The surface this binder covers is an exposed strand edge and its neighbouring loops on a bacterial integron gene cassette protein. It offers backbone groups for hydrogen bonding and a patch of methionine, leucine, valine and tyrosine side chains bordered by acidic residues.

The target sequence is: MPIIDESNLLSAEEKETYGKLLKIHGHKHEHFLLEIYEDQGSMDMNDLSYVVIINTKATHIKHQKTKTYRSRAGSGSWLAEFEKDLKNGFFNRT

The starting design, a minibinder of 83 residues, is: DVLGLSAEDLLFAFRQAFDFNYLPLGETRTRTVDGRRFTVTKRQDGTVAIEFVSRDRRRRRYRVVIREIERLAYRAVDIRLLN

The two are predicted to dock like this:
């Protein structure tokens, strides 16, 4: 089971896109471990608002390559960063 | 600053609203987090009300009512000084 998101911080859309990116770039779901956890949120005193910030930690299990992406909950911005790392070979065997 | 409520105190309220947003409607809990005692109520309209004493030396009581405006994003919709 490759996604650990005990606090249900990822949206269904984010999970779906993650799976598609893996498939497009030739990766199997079981090759990656994804761990999601909250970070300190962002508060704005002008409009009295608070948004949850998440950390998404992606590890290619076999290659032992790990990258953590910080994003606003629900934004999905970490997916673009993850795709860049897939394309640029960050997770490839050294 | 709203009614003298510090950013630190408002952030405390937001964190509790995040942690307790799951409560059934009408439920109240009393908790201590980081040495701070508070009550949290999931109101019938779905908002979360947090009552606590400010951390500054004036020790004022506040009620902050917080609404989840979209998934994992919150806004304080009422702030009251309870004396």
């Amino acid at each position: 089971m490759p996604i650990i998101d005990e606090s249900n911080l990822l949206s269904a859309e984010e999970k779906e896109t993650y799976g598609k990116l893996l498939k497009i770039h030739g990766h199997k779901h079981e090759h990656f471990l994804l761990e999601i956890y909250e970070d300190q949120g962002s508060m704005d005193m002008n409009d009295l608002s608070y948004v949850v910030i998440i950390n998404t930690k992606a590890t290619h299990i076999k290659h032992q390559k790990t990258k953590t992406y910080r994003s606003r909950a629900g934004s999905g911005s970490w997916l673009a960063e993850f795709e860049k790392d897939l394309k640029n070979g960050f997770f490839n065997r050294t | 600053d709203v009614l003298g409520l510090s950013a630190e105190d408002l952030l405390f309220a937001f964190r509790q609203a995040f942690d307790f947003n799951y409560l059934p409607l009408g439920e109240t809990r009393t908790r201590t987090v980081d040495g701070r005692r508070f009550t949290v109520t999931k109101r019938q309209d779905g908002t979360v009300a947090i009552e606590f004493v400010s951390r500054d030396r004036r020790r004022r009581r506040y009620r902050v009512v917080i609404r989840e405006i979209e998934r994992l994003a919150y806004r304080a919709v009422d702030i009251r000084l309870l004396n």

Every structure and binding outcome described here is computed, and none is measured.

At the start, binder Leu72, Tyr74 and Ala76, in and just before the fifth strand, form backbone hydrogen bonds with target Val52, Tyr50 and Leu48, respectively. The binder's first helix lays Ala7, Leu10, Leu11, Phe14 and Phe18 over the adjoining surface. Each trial mutates the template, meaning the best design so far.

Might the variant with leucine 3 to asparagine, leucine 11 to phenylalanine and phenylalanine 18 to arginine be expected to bind the target more poorly? No; it should bind better, and it becomes the template. Binder Phe18 lies against target Leu9, Glu38 and Val52, whereas Arg18 keeps the Val52 contact and forms a salt bridge with Glu38. A positive charge plausibly suits that acidic neighbour better than a nonpolar ring does.

Binder Phe11 touches target Met43 and Tyr50 as the leucine does, and position 3 makes no lasting contact. Elsewhere, binder Glu70 pairs with target Arg72 and binder Ile79 meets target Leu48, while binder Leu72 leaves target Leu9. No single mutation can be credited with the gain.

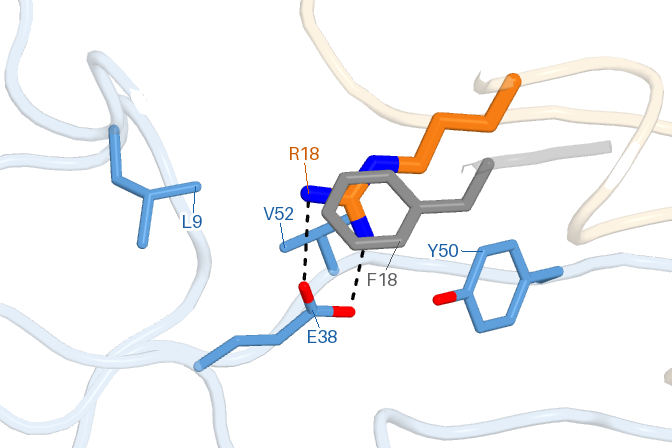
Phenylalanine 18 to arginine is shown with the old side chain gray, the new one orange, and target Leu9, Glu38, Tyr50 and Val52 blue. Here and below, any dashes link polar atoms that lie close in one sampled model; the text goes by what most predictions agree on, which may be fewer bonds.

Will aspartate 1 to glycine and isoleucine 79 to valine let the binder engage the target more strongly? No, about as strongly by prediction, so the template stays. Binder position 1 only grazes target Met45 either way. The shorter Val79 nearly loses touch with target Leu48, but binder Ala76 now rests against that leucine, which may compensate.

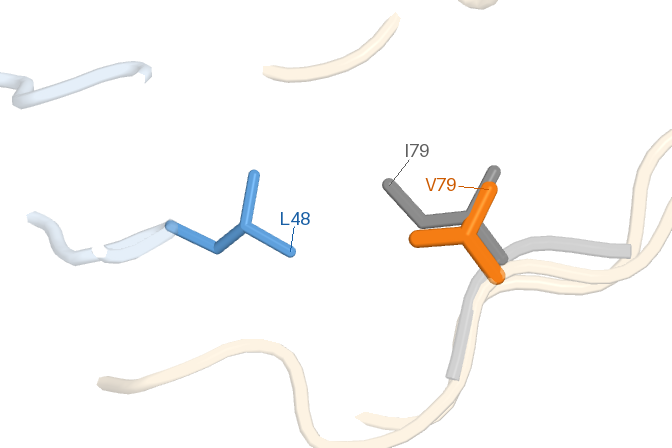
Isoleucine 79 to valine is shown beside target Leu48.

Is binding to the target enhanced by phenylalanine 14 to tryptophan with arginine 71 to leucine? No, predicted binding is diminished, and neither mutation is kept. Binder Phe14 sits among target Met43, Leu48, Ser49 and Tyr50, and the larger tryptophan also reaches Met45. Binder Arg71 hydrogen-bonds to the backbone of target Asn8 and Leu9, which a leucine side chain cannot do; Leu71 instead bonds through its backbone to target Arg72.

Binder Arg18 shifts from target Val52 to Tyr50, and binder Leu10 and Ile79 lose target Met43 and Leu48, respectively. Either crowding by the larger ring or the lost hydrogen bonds could be responsible.

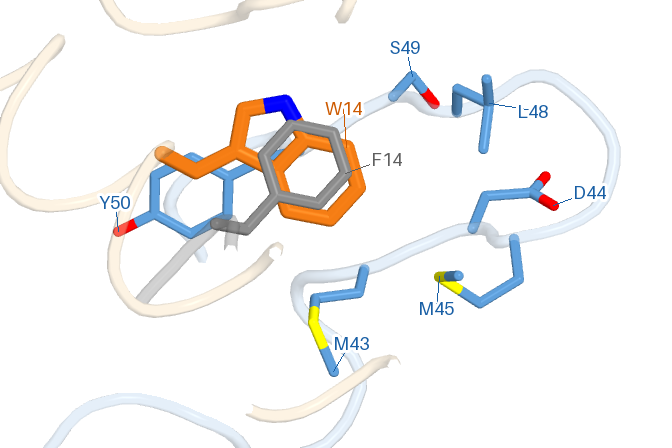
Phenylalanine 14 to tryptophan is shown among target Met43, Asp44, Met45, Leu48, Ser49 and Tyr50.

Would the variant with phenylalanine 14 to tryptophan, valine 53 to proline and valine 65 to threonine be predicted to bind less well than the template? Yes, far weaker binding is predicted, and no reliable bound arrangement emerges. Unlike Phe14, neither binder valine has a steady contact with the target, but both lie in strands. Proline removes a backbone hydrogen-bond donor and threonine adds polarity, so damage to the binder's own fold may add to any cost of the tryptophan.

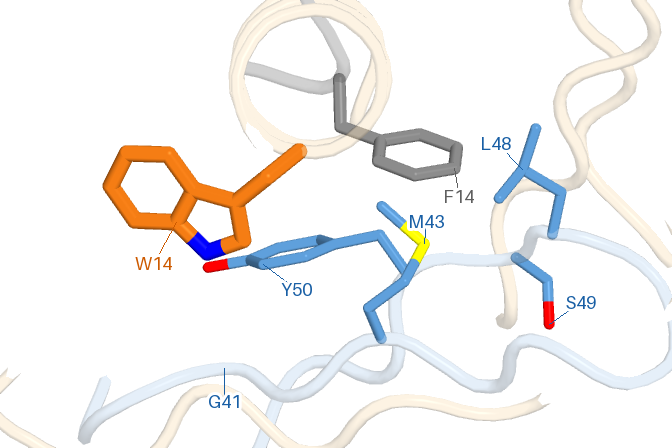
Phenylalanine 14 to tryptophan is shown with target Gly41, Met43, Leu48, Ser49 and Tyr50.

Might valine 48 to leucine with tyrosine 74 to phenylalanine be expected to give poorer binding? No; this variant should bind better, and both mutations enter the template. Binder Phe74 keeps the backbone hydrogen bond and side-chain contact with target Tyr50, so the lost hydroxyl appears dispensable. Binder position 48 makes no steady target contact and may act through the fold. Binder Phe11 gains target Gln40 and binder Leu72 regains target Leu9, while the contacts of binder Glu70 and Ile79 lapse. These exchanges do not reveal which mutation helps.

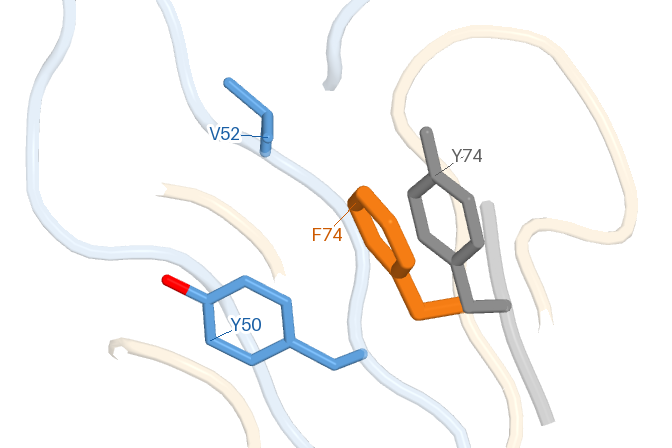
Tyrosine 74 to phenylalanine is shown beside target Tyr50 and Val52.

Will arginine 43 to asparagine and arginine 61 to proline let the binder engage the target more strongly? No, it is predicted to engage about as strongly, and the template is unchanged. Neither binder position holds a target contact before or after. Proline often disrupts strands, yet this spot in the fourth strand seems to tolerate it.

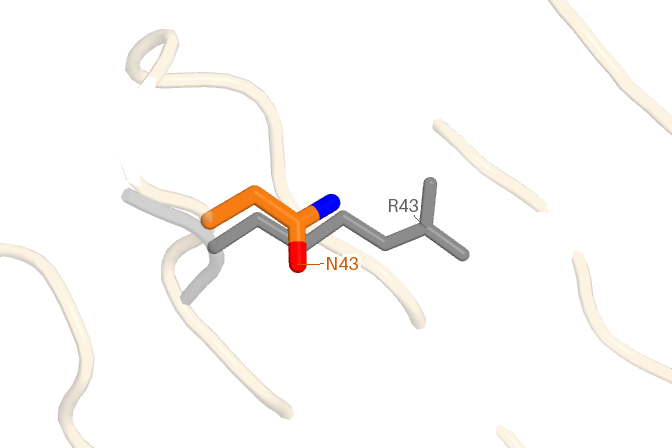
Arginine 43 to asparagine is shown, with no target residue near enough to draw.

Is binding enhanced by arginine 71 to proline, alanine 73 to valine and arginine 80 to glutamate? No, computed binding is greatly diminished. Binder Pro71 gives up the hydrogen bonds to target Asn8 and Leu9 and merely brushes target Ala73, while binder Leu72 loses target Leu9. Binder Val73 settles against target Val51, which the alanine only skims, and position 80 has no steady contact. Lost bonds and a stiffened loop make proline a likely cause, though it is not tested alone.

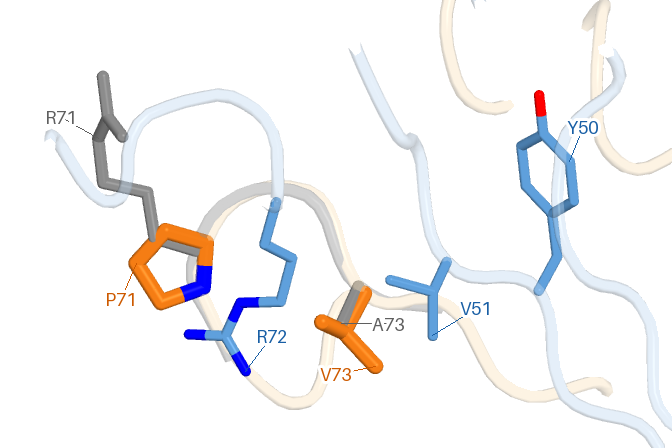
Arginine 71 to proline and alanine 73 to valine are shown near target Tyr50, Val51 and Arg72, with the old binder laid onto the new pose.

Would weaker binding be expected from valine 65 to threonine, alanine 73 to valine and phenylalanine 74 to tyrosine? Yes, much weaker binding is predicted, with no complex certain enough to read contacts from. Tyrosine at binder position 74 supports a bound pose in earlier designs, so it seems an insufficient explanation. Both variants carrying Thr65 lack a dependable pose, which suggests, without proving, that the binder's fold needs a nonpolar residue there.

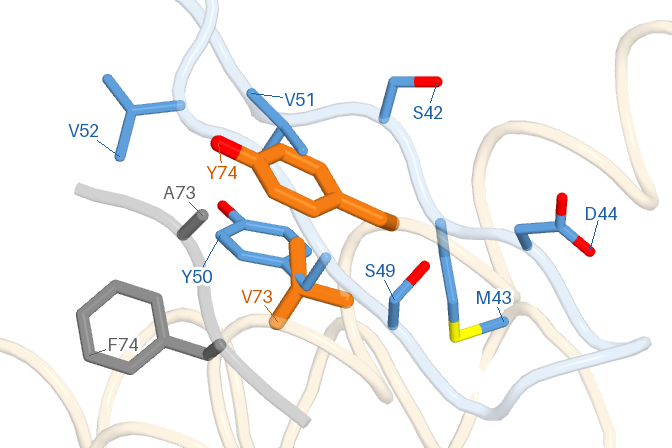
Phenylalanine 74 to tyrosine and alanine 73 to valine are shown near target Met43, Ser49, Tyr50, Val51 and Val52, with the variant laid onto the earlier design's pose.

Might the variant with arginine 15 to methionine, leucine 72 to methionine and phenylalanine 74 to leucine be expected to bind more poorly? Yes, far poorer binding is expected. Both methionines preserve existing contacts: binder position 15 with target Tyr50, and position 72 with target Leu9, Val52 and Ala73. Binder Leu74 retains its backbone bond to target Tyr50 but loses the side-chain contact, so removing the ring may be costly. Binder Phe11 also loses target Gln40, and a renewed salt bridge from binder Glu70 to target Arg72 does not rescue the variant.

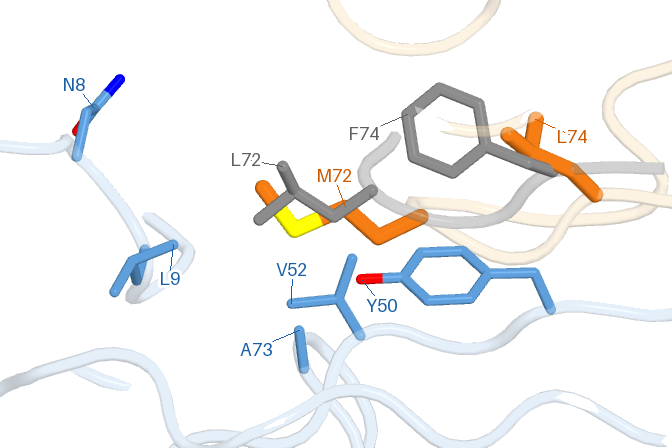
Leucine 72 to methionine and phenylalanine 74 to leucine are shown with target Asn8, Leu9, Tyr50, Val52 and Ala73.

Will valine 33 to histidine and alanine 73 to valine let the binder engage the target more strongly? No, about as strongly in the model, and neither is carried forward. Binder Val73 again rests on target Val51, but binder Arg71 loses its bond to target Leu9, and position 33 has no lasting target contact. Val73 thus appears tolerable, which points toward its companion mutations in the earlier large losses.

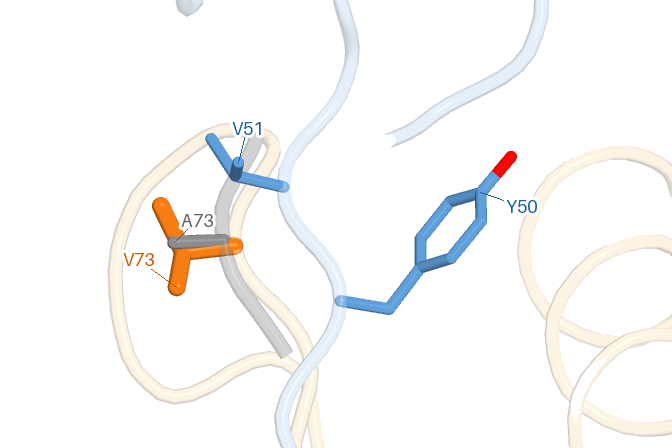
Alanine 73 to valine is shown beside target Tyr50 and Val51.

Is binding enhanced by aspartate 19 to glutamate, valine 53 to isoleucine and alanine 73 to valine? Yes, predicted binding is enhanced, and all three join the template. Only binder Val73 makes a steady target contact, again with Val51, and its branched, nonpolar side chain suits a strand. That same contact brings no net gain alongside His33, however, so Glu19 or Ile53 may contribute through the binder's structure, or His33 may mask a benefit.

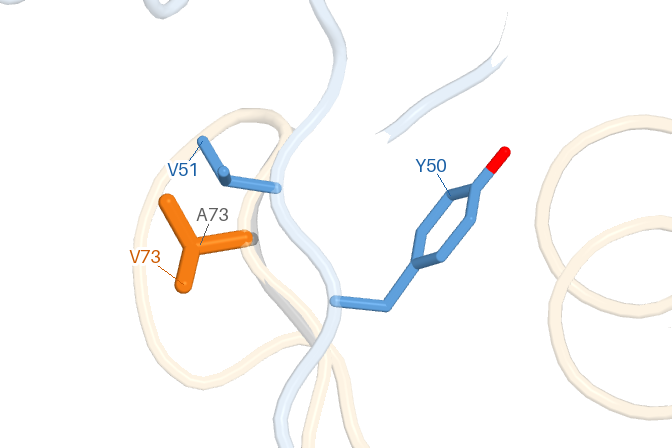
Alanine 73 to valine is shown with target Tyr50 and Val51.

Would the variant with phenylalanine 11 to leucine and arginine 18 to histidine be expected to bind less well than the template? Yes, weaker binding is predicted. Binder Leu11 still touches target Met43 and Tyr50, though with a smaller side chain. Binder His18 stays against target Val52 but offers target Glu38 a hydrogen bond in place of a salt bridge. Histidine is mostly uncharged at neutral pH, so lost charge pairing, reduced nonpolar coverage or both may explain the decline.

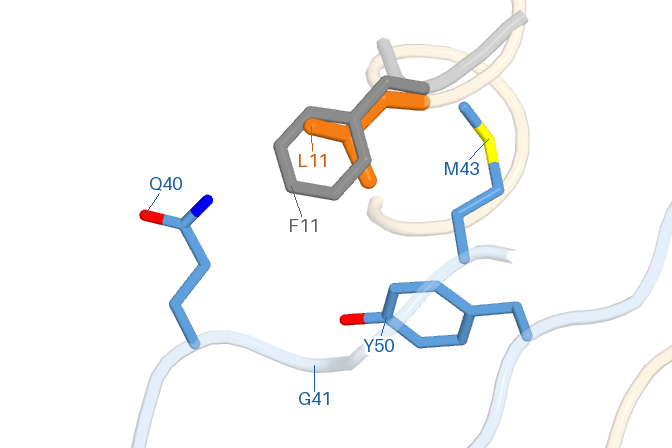
Phenylalanine 11 to leucine is shown among target Gln40, Gly41, Met43 and Tyr50.

Might arginine 59 to glycine with arginine 61 to proline be expected to give poorer binding? No; binding should be similar, and the template stands. These binder positions, in a loop and the fourth strand, form no steady target contacts in either version, consistent with their arginines being dispensable for binding.

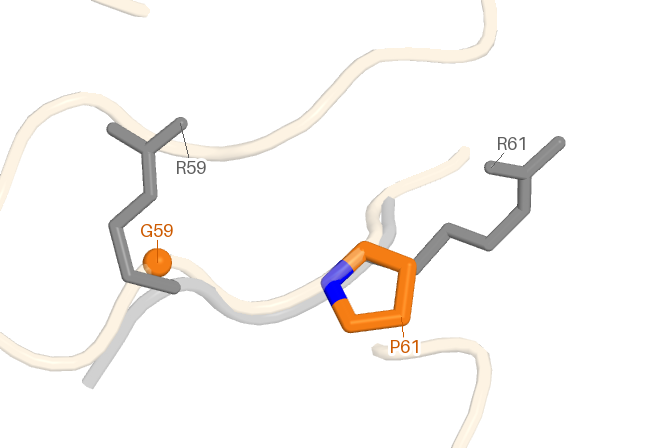
Arginine 59 to glycine and arginine 61 to proline are shown, with no target residue close enough to include.

Will valine 2 to alanine and alanine 76 to isoleucine let the binder engage the target more strongly? No, it is expected to engage about as strongly, so neither is retained. Binder Ala2 still touches target Leu48, and binder Ile76 adds side-chain contact with that leucine while keeping the backbone bond. Meanwhile, binder Leu10 loses target Met43, so small gains and losses may cancel.

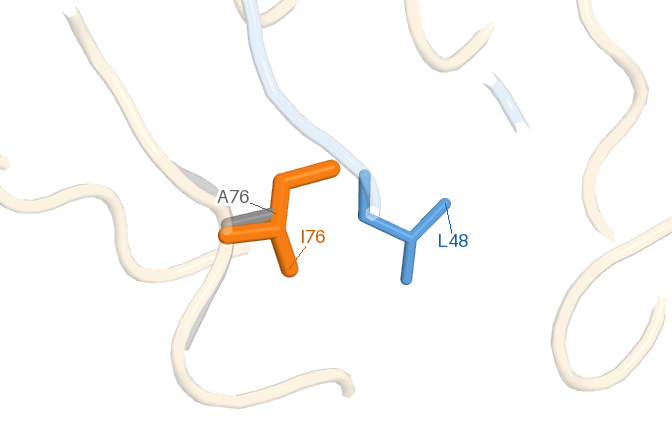
Alanine 76 to isoleucine is shown beside target Leu48.

Is binding enhanced by phenylalanine 14 to arginine, phenylalanine 74 to leucine and arginine 75 to leucine? No, predicted binding is sharply diminished, and the binder cannot be placed with confidence. In the template, both phenylalanines lie against target Tyr50, whereas binder Arg75 only skims target Asp47, Leu48 and Ser49. Removing two rings and putting a charge into a largely nonpolar site is a plausible cause, but there are no trustworthy new contacts to confirm it.

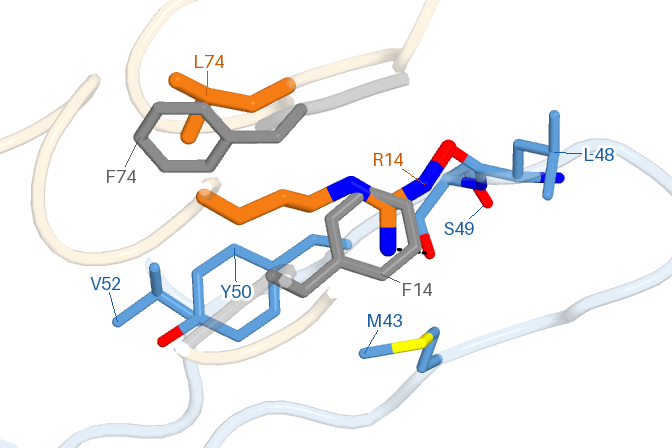
Phenylalanine 14 to arginine and phenylalanine 74 to leucine are shown with target Met43, Leu48, Ser49, Tyr50 and Val52.

Would weaker binding be predicted for phenylalanine 14 to serine, arginine 15 to threonine and phenylalanine 74 to valine? Yes, far weaker binding is expected. Binder Ser14 keeps target Tyr50 but loses Met43, Leu48 and Ser49. Binder Thr15 scarcely reaches that tyrosine, while Val74 retains both its backbone bond and its contact with it. Binder Leu10 gains target Leu48 and binder Arg75 forms a salt bridge with target Asp47, but three smaller side chains probably leave the centre of the interface underfilled.

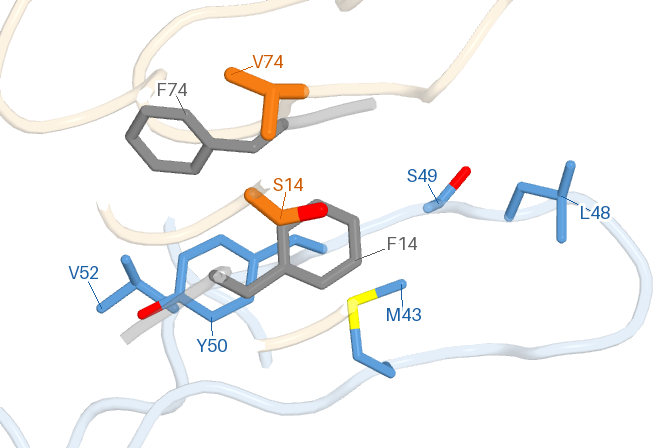
Phenylalanine 14 to serine and phenylalanine 74 to valine are shown with target Met43, Leu48, Ser49, Tyr50 and Val52.

The best design overall comes from the eleventh trial and is predicted to bind far better than the starting design. It carries Asn3, Phe11, Arg18, Glu19, Leu48, Ile53, Val73 and Phe74.

Its sequence is: DVNGLSAEDLFFAFRQAREFNYLPLGETRTRTVDGRRFTVTKRQDGTLAIEFISRDRRRRRYRVVIREIERLVFRAVDIRLLN

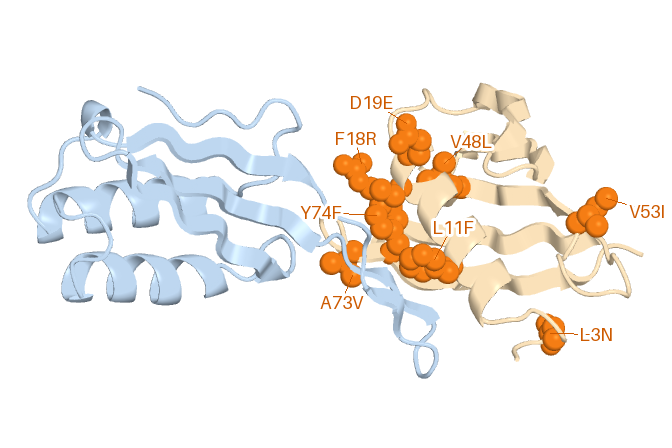
The final complex is shown with the target pale blue, the binder pale orange, and side chains that differ from the start as orange spheres.

Against this target, the predictions favor a binder that pairs with the exposed strand and covers the nonpolar patch beside it. Binder positions 72, 74 and 76 supply the backbone bonds to target Val52, Tyr50 and Leu48. The favored side chains are leucine at 72, valine at 73 against target Val51, and phenylalanine at 74, while position 76 accepts alanine or isoleucine.

On the binder's helix, the predictions favor phenylalanines at 11 and 14 over target Met43 and Tyr50, with Ala7 and Leu10 covering target Met45 and Arg15 lying against target Tyr50. Two further binder arginines serve the polar edges: Arg18 pairs with target Glu38, and Arg71 bonds to the target backbone at Asn8.

Because the mutations come in groups, the cautions are inferences. The predictions argue against making binder position 14 larger, much smaller or charged, removing the ring at 74, replacing the arginines at 18 and 71, or introducing proline at 53 or threonine at 65. They favor preserving the aromatic centre and the strands that support it, since extra salt bridges at the margin do not appear to make up for losses there.